Side-chain swaps in a minibinder against an actinomycete ester cyclase

The surface this binder covered on the Actinomycetes ester cyclase was largely hydrophobic. Strands supplied tryptophans, valines and small polar residues, while the neighbouring helices and loops added leucines and phenylalanines, with a few charged groups among them.

Target sequence: MPQESELKTRVRQVWHAVWDDGDVDALDSLLADDFERTAHGSTHPLSAAEFKDAVRTTREAFPDLTTTVEDLIEQDGHLAIYWSSTGTHRNEFFGVPATNRQVNTYGSNFCTFTDGRLSKERVTWDPRQLLTALGITSLGDD

Starting binder, 66 residues: SDDDEDKARFADIAVEAGFIFPPTGDPSVFTIVLEFLEKSKRLKKYLPEFKEILRKEPQVRYLVDN

Computed backbone of the complex, before any changes:
Amino acid sequence: MPQESELKTRVRQVWHAVWDDGDVDALDSLLADDFERTAHGSTHPLSAAEFKDAVRTTREAFPDLTTTVEDLIEQDGHLAIYWSSTGTHRNEFFGVPATNRQVNTYGSNFCTFTDGRLSKERVTWDPRQLLTALGITSLGDD
Amino acid sequence: SDDDEDKARFADIAVEAGFIFPPTGDPSVFTIVLEFLEKSKRLKKYLPEFKEILRKEPQVRYLVDN
């Protein structure tokens, strides 16, 4: 159906504009006025403005940030996005001077559309990169 | 040196947590790091610095404001 293809196409275009090109205002064509972005189980959702700021901060620190939409599944006003992201830590980020490390993450977004606008986005992510950095398999009393 | 390795490990943890937060929108990633730093014998010394970093970020400062 053209509608399914059009929604997926629009989401891919906005996702790319926001994450890869830094055009965070491209979200304005997609987001509902009451848009909320949450992790699964979180009680503190991000607003559109907060999300835009987070994207800007990330792209300043990782100027080569790229995000890949690996899969996109749509049914009945819902959209599931499986994504991965990579970037190289070239500038200060969360108080940490540039490390020149490449970082990778991936996760899934479950999106609810209301009246053609994205109203809720729930996110599940893979913690393996963080757990590795925390040294879960090598923790001792060092 | 061990101190250099500890600084690098803290930097890795902070960078990974910060990189995960925007694409996920999950502030609990910082709660996980805070708990880890509190319990870590070697990295606990970075807890005040990490709390200050979070306090400066409007989206997550509530995690460290009482």
């Amino acid at each position: 159906m053209p509608q399914e293809s059009e929604l997926k196409t629009r989401v891919r275009q906005v996702w790319h504009a926001v994450w890869d090109d830094g055009d965070v205002d491209a979200l304005d064509s997609l987001l509902a006025d009451d848009f909320e972005r949450t992790a699964h189980g979180s009680t503190h959702p991000l607003s559109a403005a907060e999300f835009k700021d987070a994207v800007r901060t990330t792209r300043e620190a990782f100027p080569d940030l790229t995000t890949t939409v690996e899969d996109l599944i749509e049914q009945d006003g819902h959209l599931a996005i499986y994504w991965s992201s990579t970037g190289t830590h070239r500038n200060e980020f969360f108080g940490v001077p540039a490390t020149n490390r490449q970082v990778n993450t991936y996760g899934s977004n479950f999106c609810t559309f209301t009246d053609g606008r994205l109203s809720k986005e729930r996110v599940t992510w893979d913690p393996r990169q963080l757990l590795t950095a925390l040294g879960i398999t090598s923790l001792g009393d060092d | 040196s061990d101190d250099d390795e500890d600084k690098a490990r803290f930097a890795d943890i902070a960078v990974e947590a910060g990189f995960i937060f925007p694409p996920t929108g999950d502030p609990s990633v910082f709660t996980i790091v805070l708990e880890f730093l509190e319990k870590s014998k070697r990295l606990k010394k970075y807890l005040p610095e990490f709390k200050e970093i979070l306090r400066k970020e409007p989206q997550v400062r509530y995690l460290v404001d009482n």

All structures and outcomes here were computed from models of the interface, and none was measured. The binder's first helix made most of the contacts, helped by its other two helices and its loops. Every swap was made in the binder, on the best design so far, and judged against that design.

1. The first design combined Ile20Phe, Gly25Leu and Arg42Ser. Ile20, in helix 1, had rested against target Trp125 and Leu130. In the loops, Gly25 had grazed target Arg37, Thr38, Ala39 and Leu46, and Arg42 had no lasting contact. The swaps seemed to hurt predicted binding badly. No reliable pose emerged, so crowding by the larger side chains at 20 and 25 was only a guess.

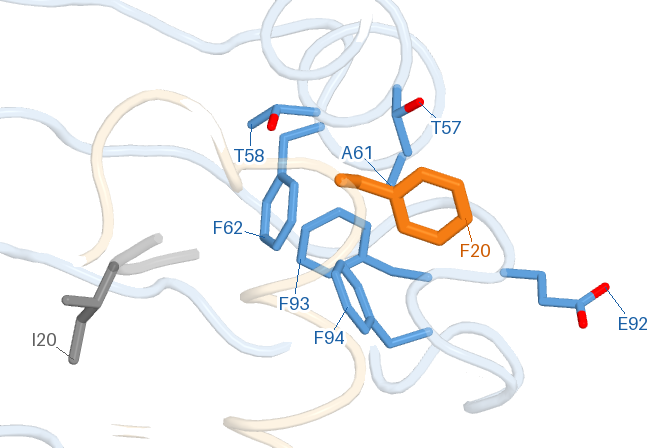
Ile20Phe overlaid on the earlier pose near target Thr58, Phe62 and Phe93, with the old side chain gray, the new one orange and target residues blue. In every panel, a dashed line is a polar contact in that particular model; a bond that most other predictions lack is treated as absent in the text.

2. Arg9Leu and Thr24Glu both changed helix 1. Arg9 had hydrogen-bonded to the backbone of target Leu134, and Thr24 had sat against target Trp83, Val123 and Trp125. After these swaps, the binder showed a large loss in predicted affinity and could not be placed with confidence. Burying a carboxylate among hydrophobic groups was a plausible cause, though losing the arginine may also have mattered.

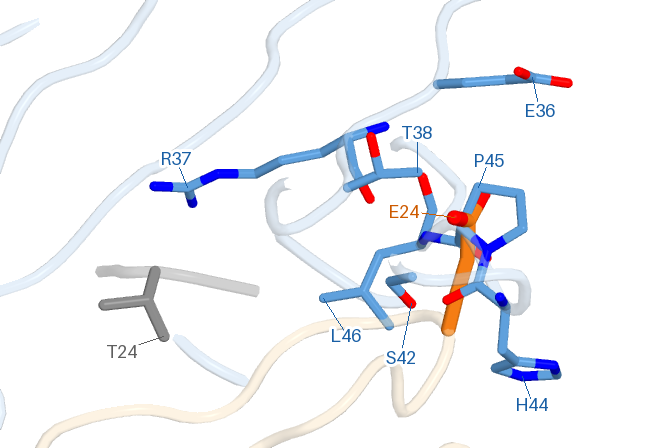
Thr24Glu overlaid on the earlier pose, with target Arg37, His44 and Leu46.

3. Glu16Gln came with Ile20Met. Glu16 had formed a salt bridge with target Arg101 and touched Val103, Leu130 and Ala133, while Ile20 lay on target Trp125 and Leu130. Once both were in, predicted affinity was higher, and they were carried forward. Gln16 traded the salt bridge for a hydrogen bond to the backbone of target Asn104, and Met20 additionally reached target Thr105. An amide can donate a hydrogen bond where a carboxylate cannot, which may have helped, but neither swap was tested alone.

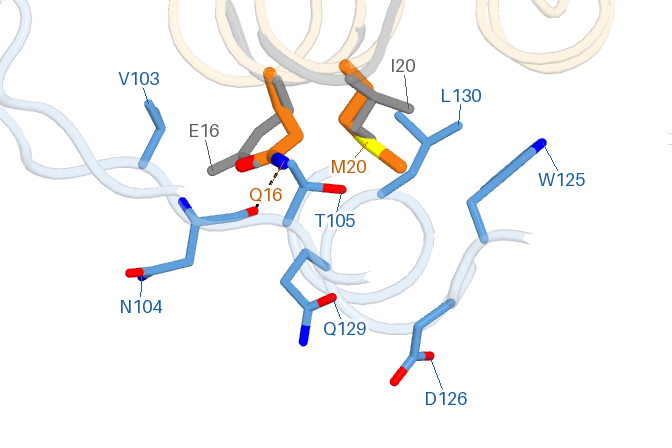
Glu16Gln and Ile20Met with target Asn104, Thr105, Trp125 and Leu130.

4. Thr24Phe replaced a threonine that, in the best design so far, leaned on target Trp125. It appeared strongly detrimental to modelled binding. The ring reached target Trp19, Trp83 and Ser85, but binder Gln16 lost its bond to target Asn104, and binder Val15 left target Phe62. The extra bulk probably shifted helix 1, costing more than the new aromatic contacts returned.

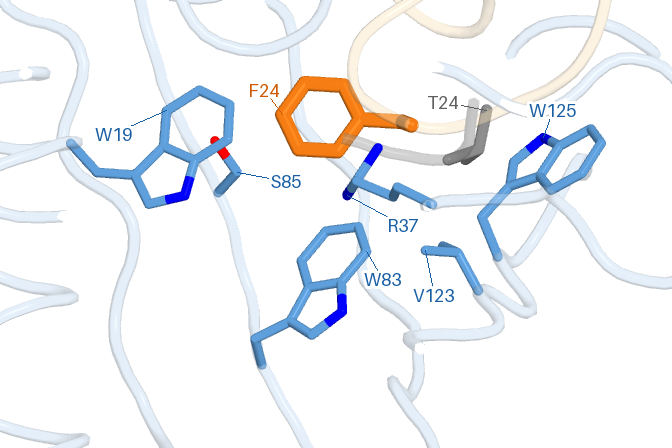
Thr24Phe with target Trp19, Trp83, Ser85 and Trp125.

5. Ser28Ala in helix 2 was paired with Phe50Tyr in helix 3. Ser28 had brushed target Trp125, and Phe50 had lain against target Phe94. This variant was one to drop, predicted to bind much worse. Neither new residue held a steady contact, and the bond from binder Gln16 to target Asn104 disappeared. The added hydroxyl may have suited the hydrophobic patch poorly, but the local contacts did not explain so large a loss.

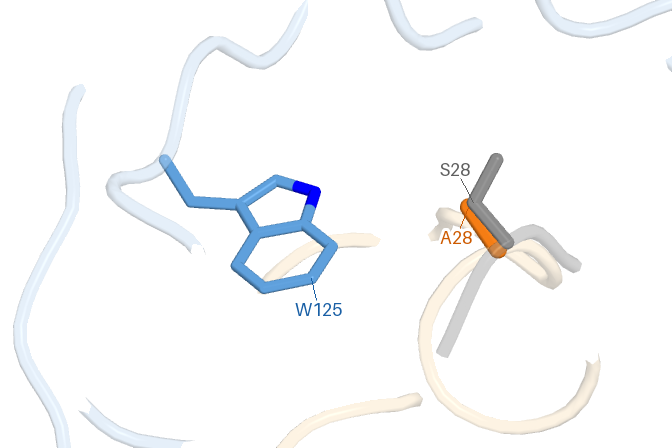
Ser28Ala beside target Trp125.

6. Arg9Thr, Phe19Glu and Met20Phe went in together. Arg9 had bonded to the backbone of target Leu134, and Met20 had touched target Thr105, Trp125 and Leu130. Phe19 had nestled among target Thr58, Phe62, Leu65, Ser85, Thr86, Val103, Asn104 and Thr105. The set seemed to damage predicted binding severely, leaving no trustworthy pose. Putting a charge into the phenylalanine's uncharged pocket was the likeliest of several possible causes.

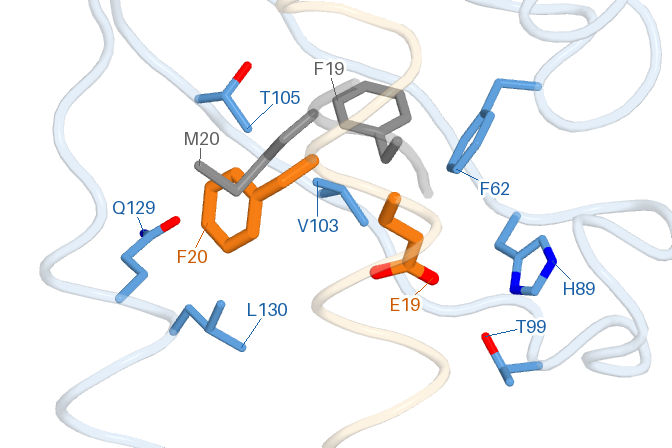
Phe19Glu and Met20Phe with target Phe62, Val103, Thr105 and Leu130.

7. Ala11Ile, Ile13Trp and Phe19Val all lay along helix 1. Ala11 had skimmed target Val96 and Thr99, Ile13 had met target Ala133 and Leu134, and Phe19 had filled its pocket. Afterward, computed affinity fell far below that of the best design so far, and the binder's position was uncertain. Valine may have underfilled the pocket, or the two enlarged side chains may have crowded the target.

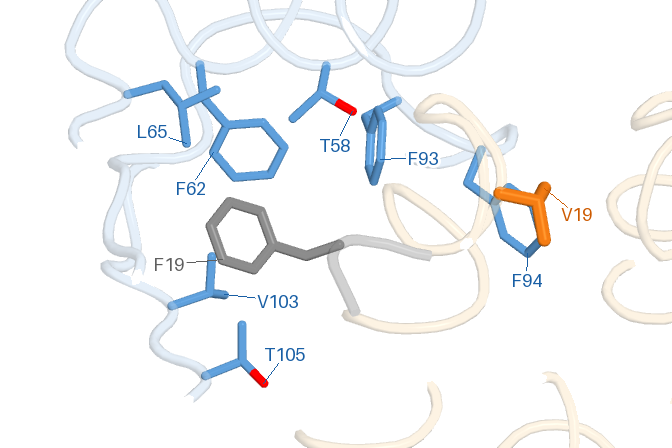
Phe19Val overlaid on the earlier pose, with target Thr58, Phe62, Leu65 and Val103.

8. Val15Ala was combined with Ile53Phe. Val15, in helix 1, had fitted against target Phe62, His89 and Val96, and Ile53, in helix 3, against target Phe94. With both in the sequence, expected affinity was much lower, and no dependable complex was obtained. Trimming one hydrophobic contact while enlarging another could have spoiled the fit at either site.

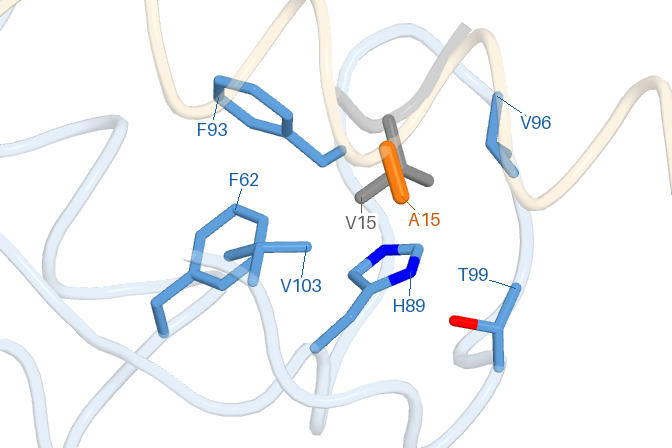
Val15Ala with target Phe62, His89 and Val96.

9. Phe19Leu alone changed the residue in the pocket lined by target Thr58, Phe62, Leu65 and the adjoining strands. It appeared highly detrimental to predicted binding. Leucine kept target Phe62 and Val103 and picked up Phe93 and Trp125, but lost the rest of the pocket. Binder Val15 also left target Phe62 and His89, and binder Gln16 lost its hydrogen bond. Hydrophobicity alone was apparently insufficient, and the longer, flat ring probably helped seat the helix.

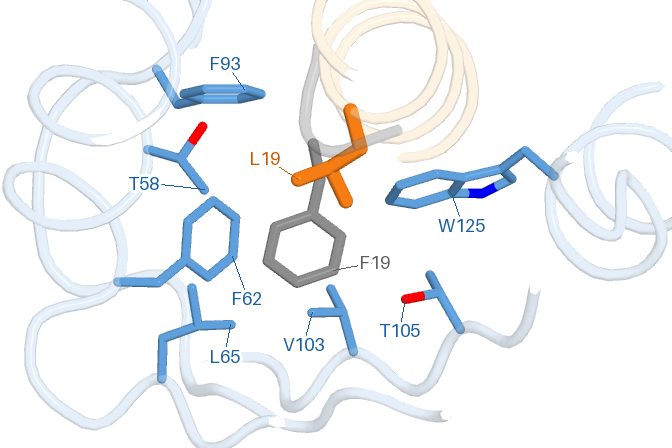
Phe19Leu with target Phe62, Leu65, Phe93 and Val103.

10. Ile32Val and Val33Lys in helix 2 accompanied Ile53Pro in helix 3. Ile32 had pressed on target Leu130, which Val33 only just reached, and Ile53 had met target Phe94. The variant was discarded, with far weaker predicted binding and no credible pose. Proline may have disrupted helix 3, since it lacks the backbone NH that helices use, and lysine may have been unwelcome near the target leucine.

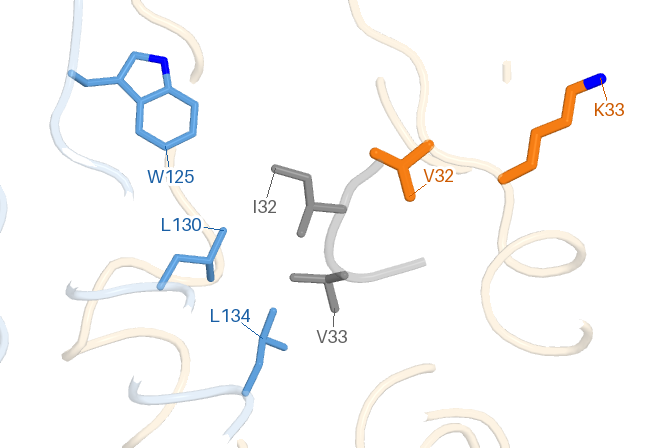
Ile32Val and Val33Lys overlaid on the earlier pose, with target Trp125, Leu130 and Leu134.

11. This design introduced Gln16Phe, Pro22Tyr and Glu57Tyr. Gln16 had bonded to target Asn104, Pro22 had touched target Ala54 and made a backbone hydrogen bond to target Arg37, and loop residue Glu57 had rested on target Phe94. The swaps seemed to hurt modelled binding greatly. Phe16 lay on target Val103, Gln129, Leu130 and Ala133 without the hydrogen bond, Tyr22 met target Thr57 and Phe93, and Tyr57 stayed on target Phe94. Binder Phe19 lost target Ser85, Thr86 and Asn104, suggesting that the added rings had eased it partly out of its pocket.

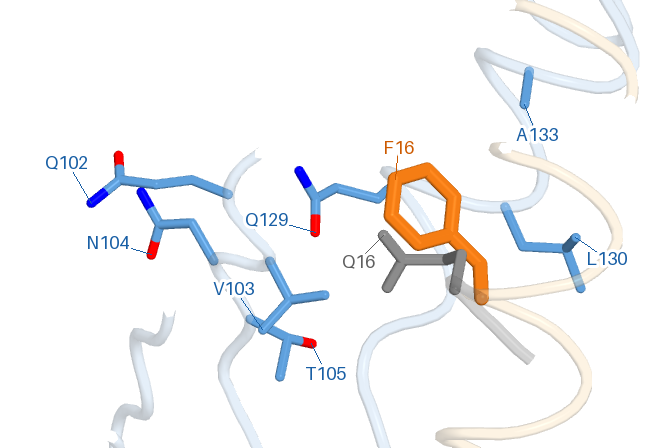
Gln16Phe with target Val103, Asn104, Gln129 and Ala133.

12. Phe19Ala was paired with Pro23Ala. Phe19 had occupied its pocket, while Pro23, a turn further along, had touched target Trp19 and Trp83 and bonded through its backbone to target Arg37. After the swaps, the binder showed a steep loss in predicted affinity and had no well-defined placement. An emptied pocket would fit the Phe19Leu result, though the share due to Pro23Ala remained unknown.

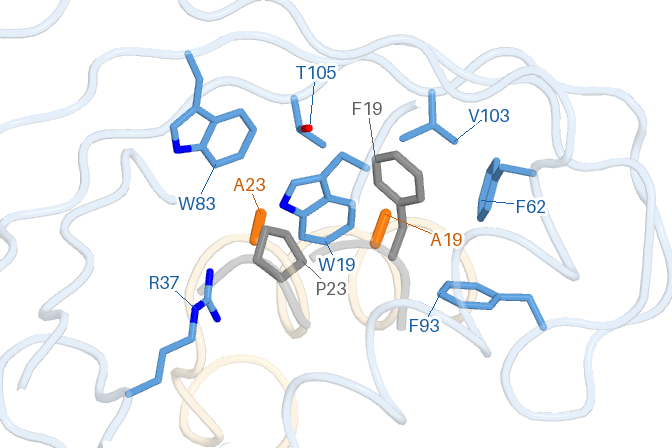
Phe19Ala and Pro23Ala with target Trp19, Phe62, Trp83 and Val103.

13. Met20Ile, which restored the starting residue, came with Pro22Gln and Glu57His. Met20 had touched target Thr105, Trp125 and Leu130, Pro22 target Ala54 and Arg37, and Glu57 target Phe94. Once these were in, computed affinity was higher, and all three were kept. Gln22 gave up the bond to target Arg37 but spanned Ala54, Phe93 and Phe94. Ile20 lay on target Trp125 and Leu130, and His57 remained on target Phe94. Fuller coverage of the target's phenylalanine loop may have helped, although no swap could be credited individually.

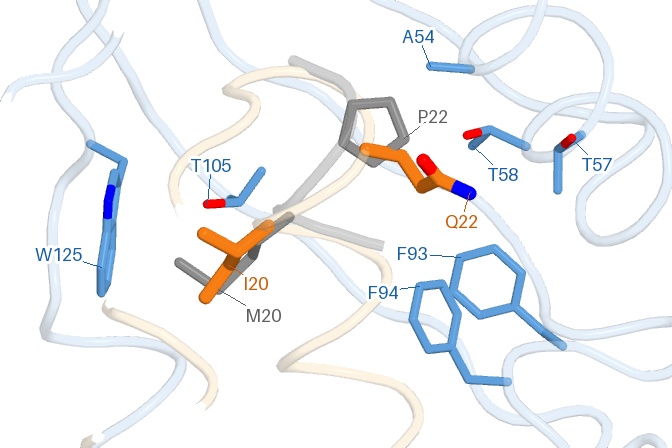
Pro22Gln and Met20Ile with target Ala54, Phe93, Phe94 and Trp125.

14. Ile13Ala, Thr24Lys and Ser28Asp were made together. Ile13 had contacted target Ala133 and Leu134, Thr24 had sat against target Trp83, Val123 and Trp125, and Ser28 had grazed that same Trp125. The combination appeared very harmful to predicted binding, and no convincing pose resulted. Like glutamate and phenylalanine, lysine may have been too large for position 24, though the other swaps clouded the comparison.

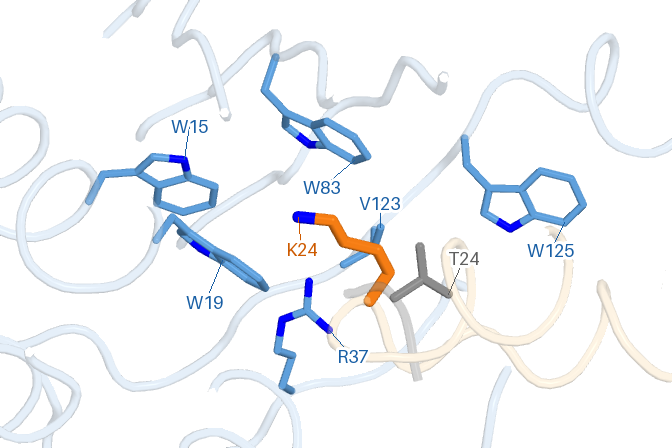
Thr24Lys with target Trp19, Trp83, Val123 and Trp125.

15. Ala8Trp was combined with Asp26Asn. Ala8, in helix 1, had lightly touched target Arg101, while loop residue Asp26 had lain against target Ala39 and Trp125 and hydrogen-bonded to the latter. This variant was dropped, as it was predicted to bind worse. Trp8 gained contact with target Thr99 and Arg101, whereas Asn26 still touched target Trp125 but lost both Ala39 and the hydrogen bond. Aspartate was perhaps the better acceptor for the indole NH, though the new tryptophan could have contributed.

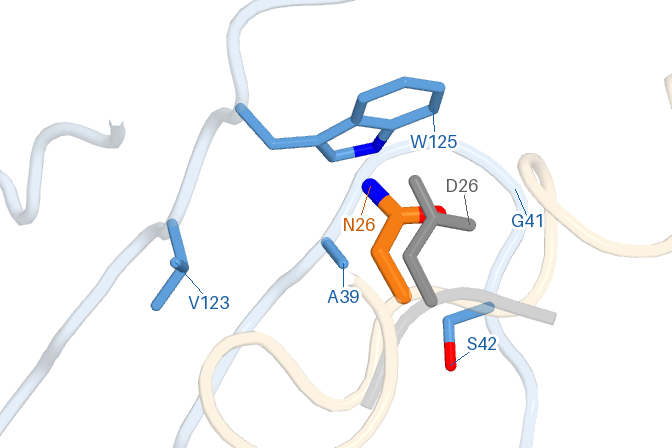
Asp26Asn with target Ala39, Ser42 and Trp125.

16. Pro23Lys alone replaced the proline that had touched target Trp19 and Trp83 and made a backbone hydrogen bond to target Arg37. It seemed to help predicted binding and was kept. Lys23 preserved those contacts, reached target Ser85 and hydrogen-bonded to target Thr67, although binder Pro27 lost touch with target Ser42. Lysine probably suited the site because its methylenes could lie along the tryptophans while its amine found a polar partner.

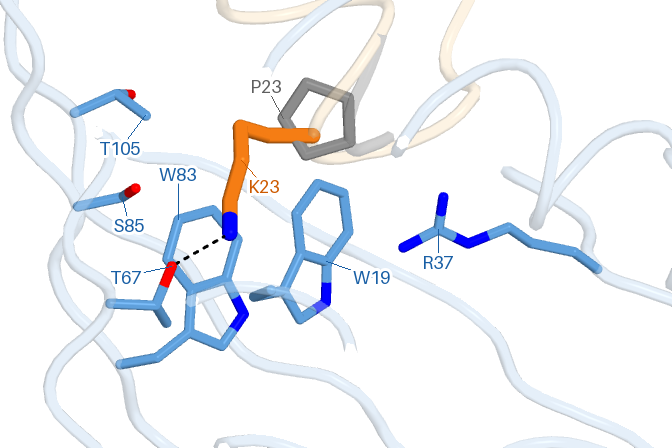
Pro23Lys with target Trp19, Arg37, Thr67, Trp83 and Ser85.

Design 16 was the best overall. It differed from the start by Glu16Gln, Pro22Gln, Pro23Lys and Glu57His, had a confidently modelled interface, and was predicted to bind far better than the starting binder.

Final sequence: SDDDEDKARFADIAVQAGFIFQKTGDPSVFTIVLEFLEKSKRLKKYLPEFKEILRKHPQVRYLVDN

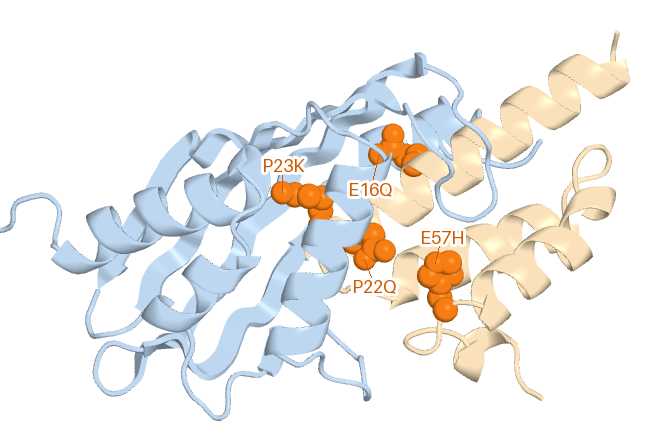
The whole final complex, with the target pale blue, the binder pale orange and the side chains that differ from the start as orange spheres.

The predictions favored a binder anchored by helix 1, with phenylalanine at 19 in the pocket around target Phe62, Leu65 and Val103, and lysine at 23 reaching past the target's tryptophans to Thr67. Position 24 did best with its small threonine. Single swaps supported each of these choices.

Evidence from combined swaps was less direct. It favored glutamine at 16 for the backbone of target Asn104, glutamine at 22 and histidine at 57 near target Phe94, and aspartate at 26 for target Trp125. The best models also retained the binder's aliphatic Ile13, Val15, Ile20, Ile32 and Ile53.

The predictions argued against shrinking or charging position 19, putting bulk or charge at 24, and adding large rings where they might displace helix 1. New hydrophobic contacts did not pay off when the phenylalanine's pocket contacts or the hydrogen bond from binder Gln16 were lost along the way.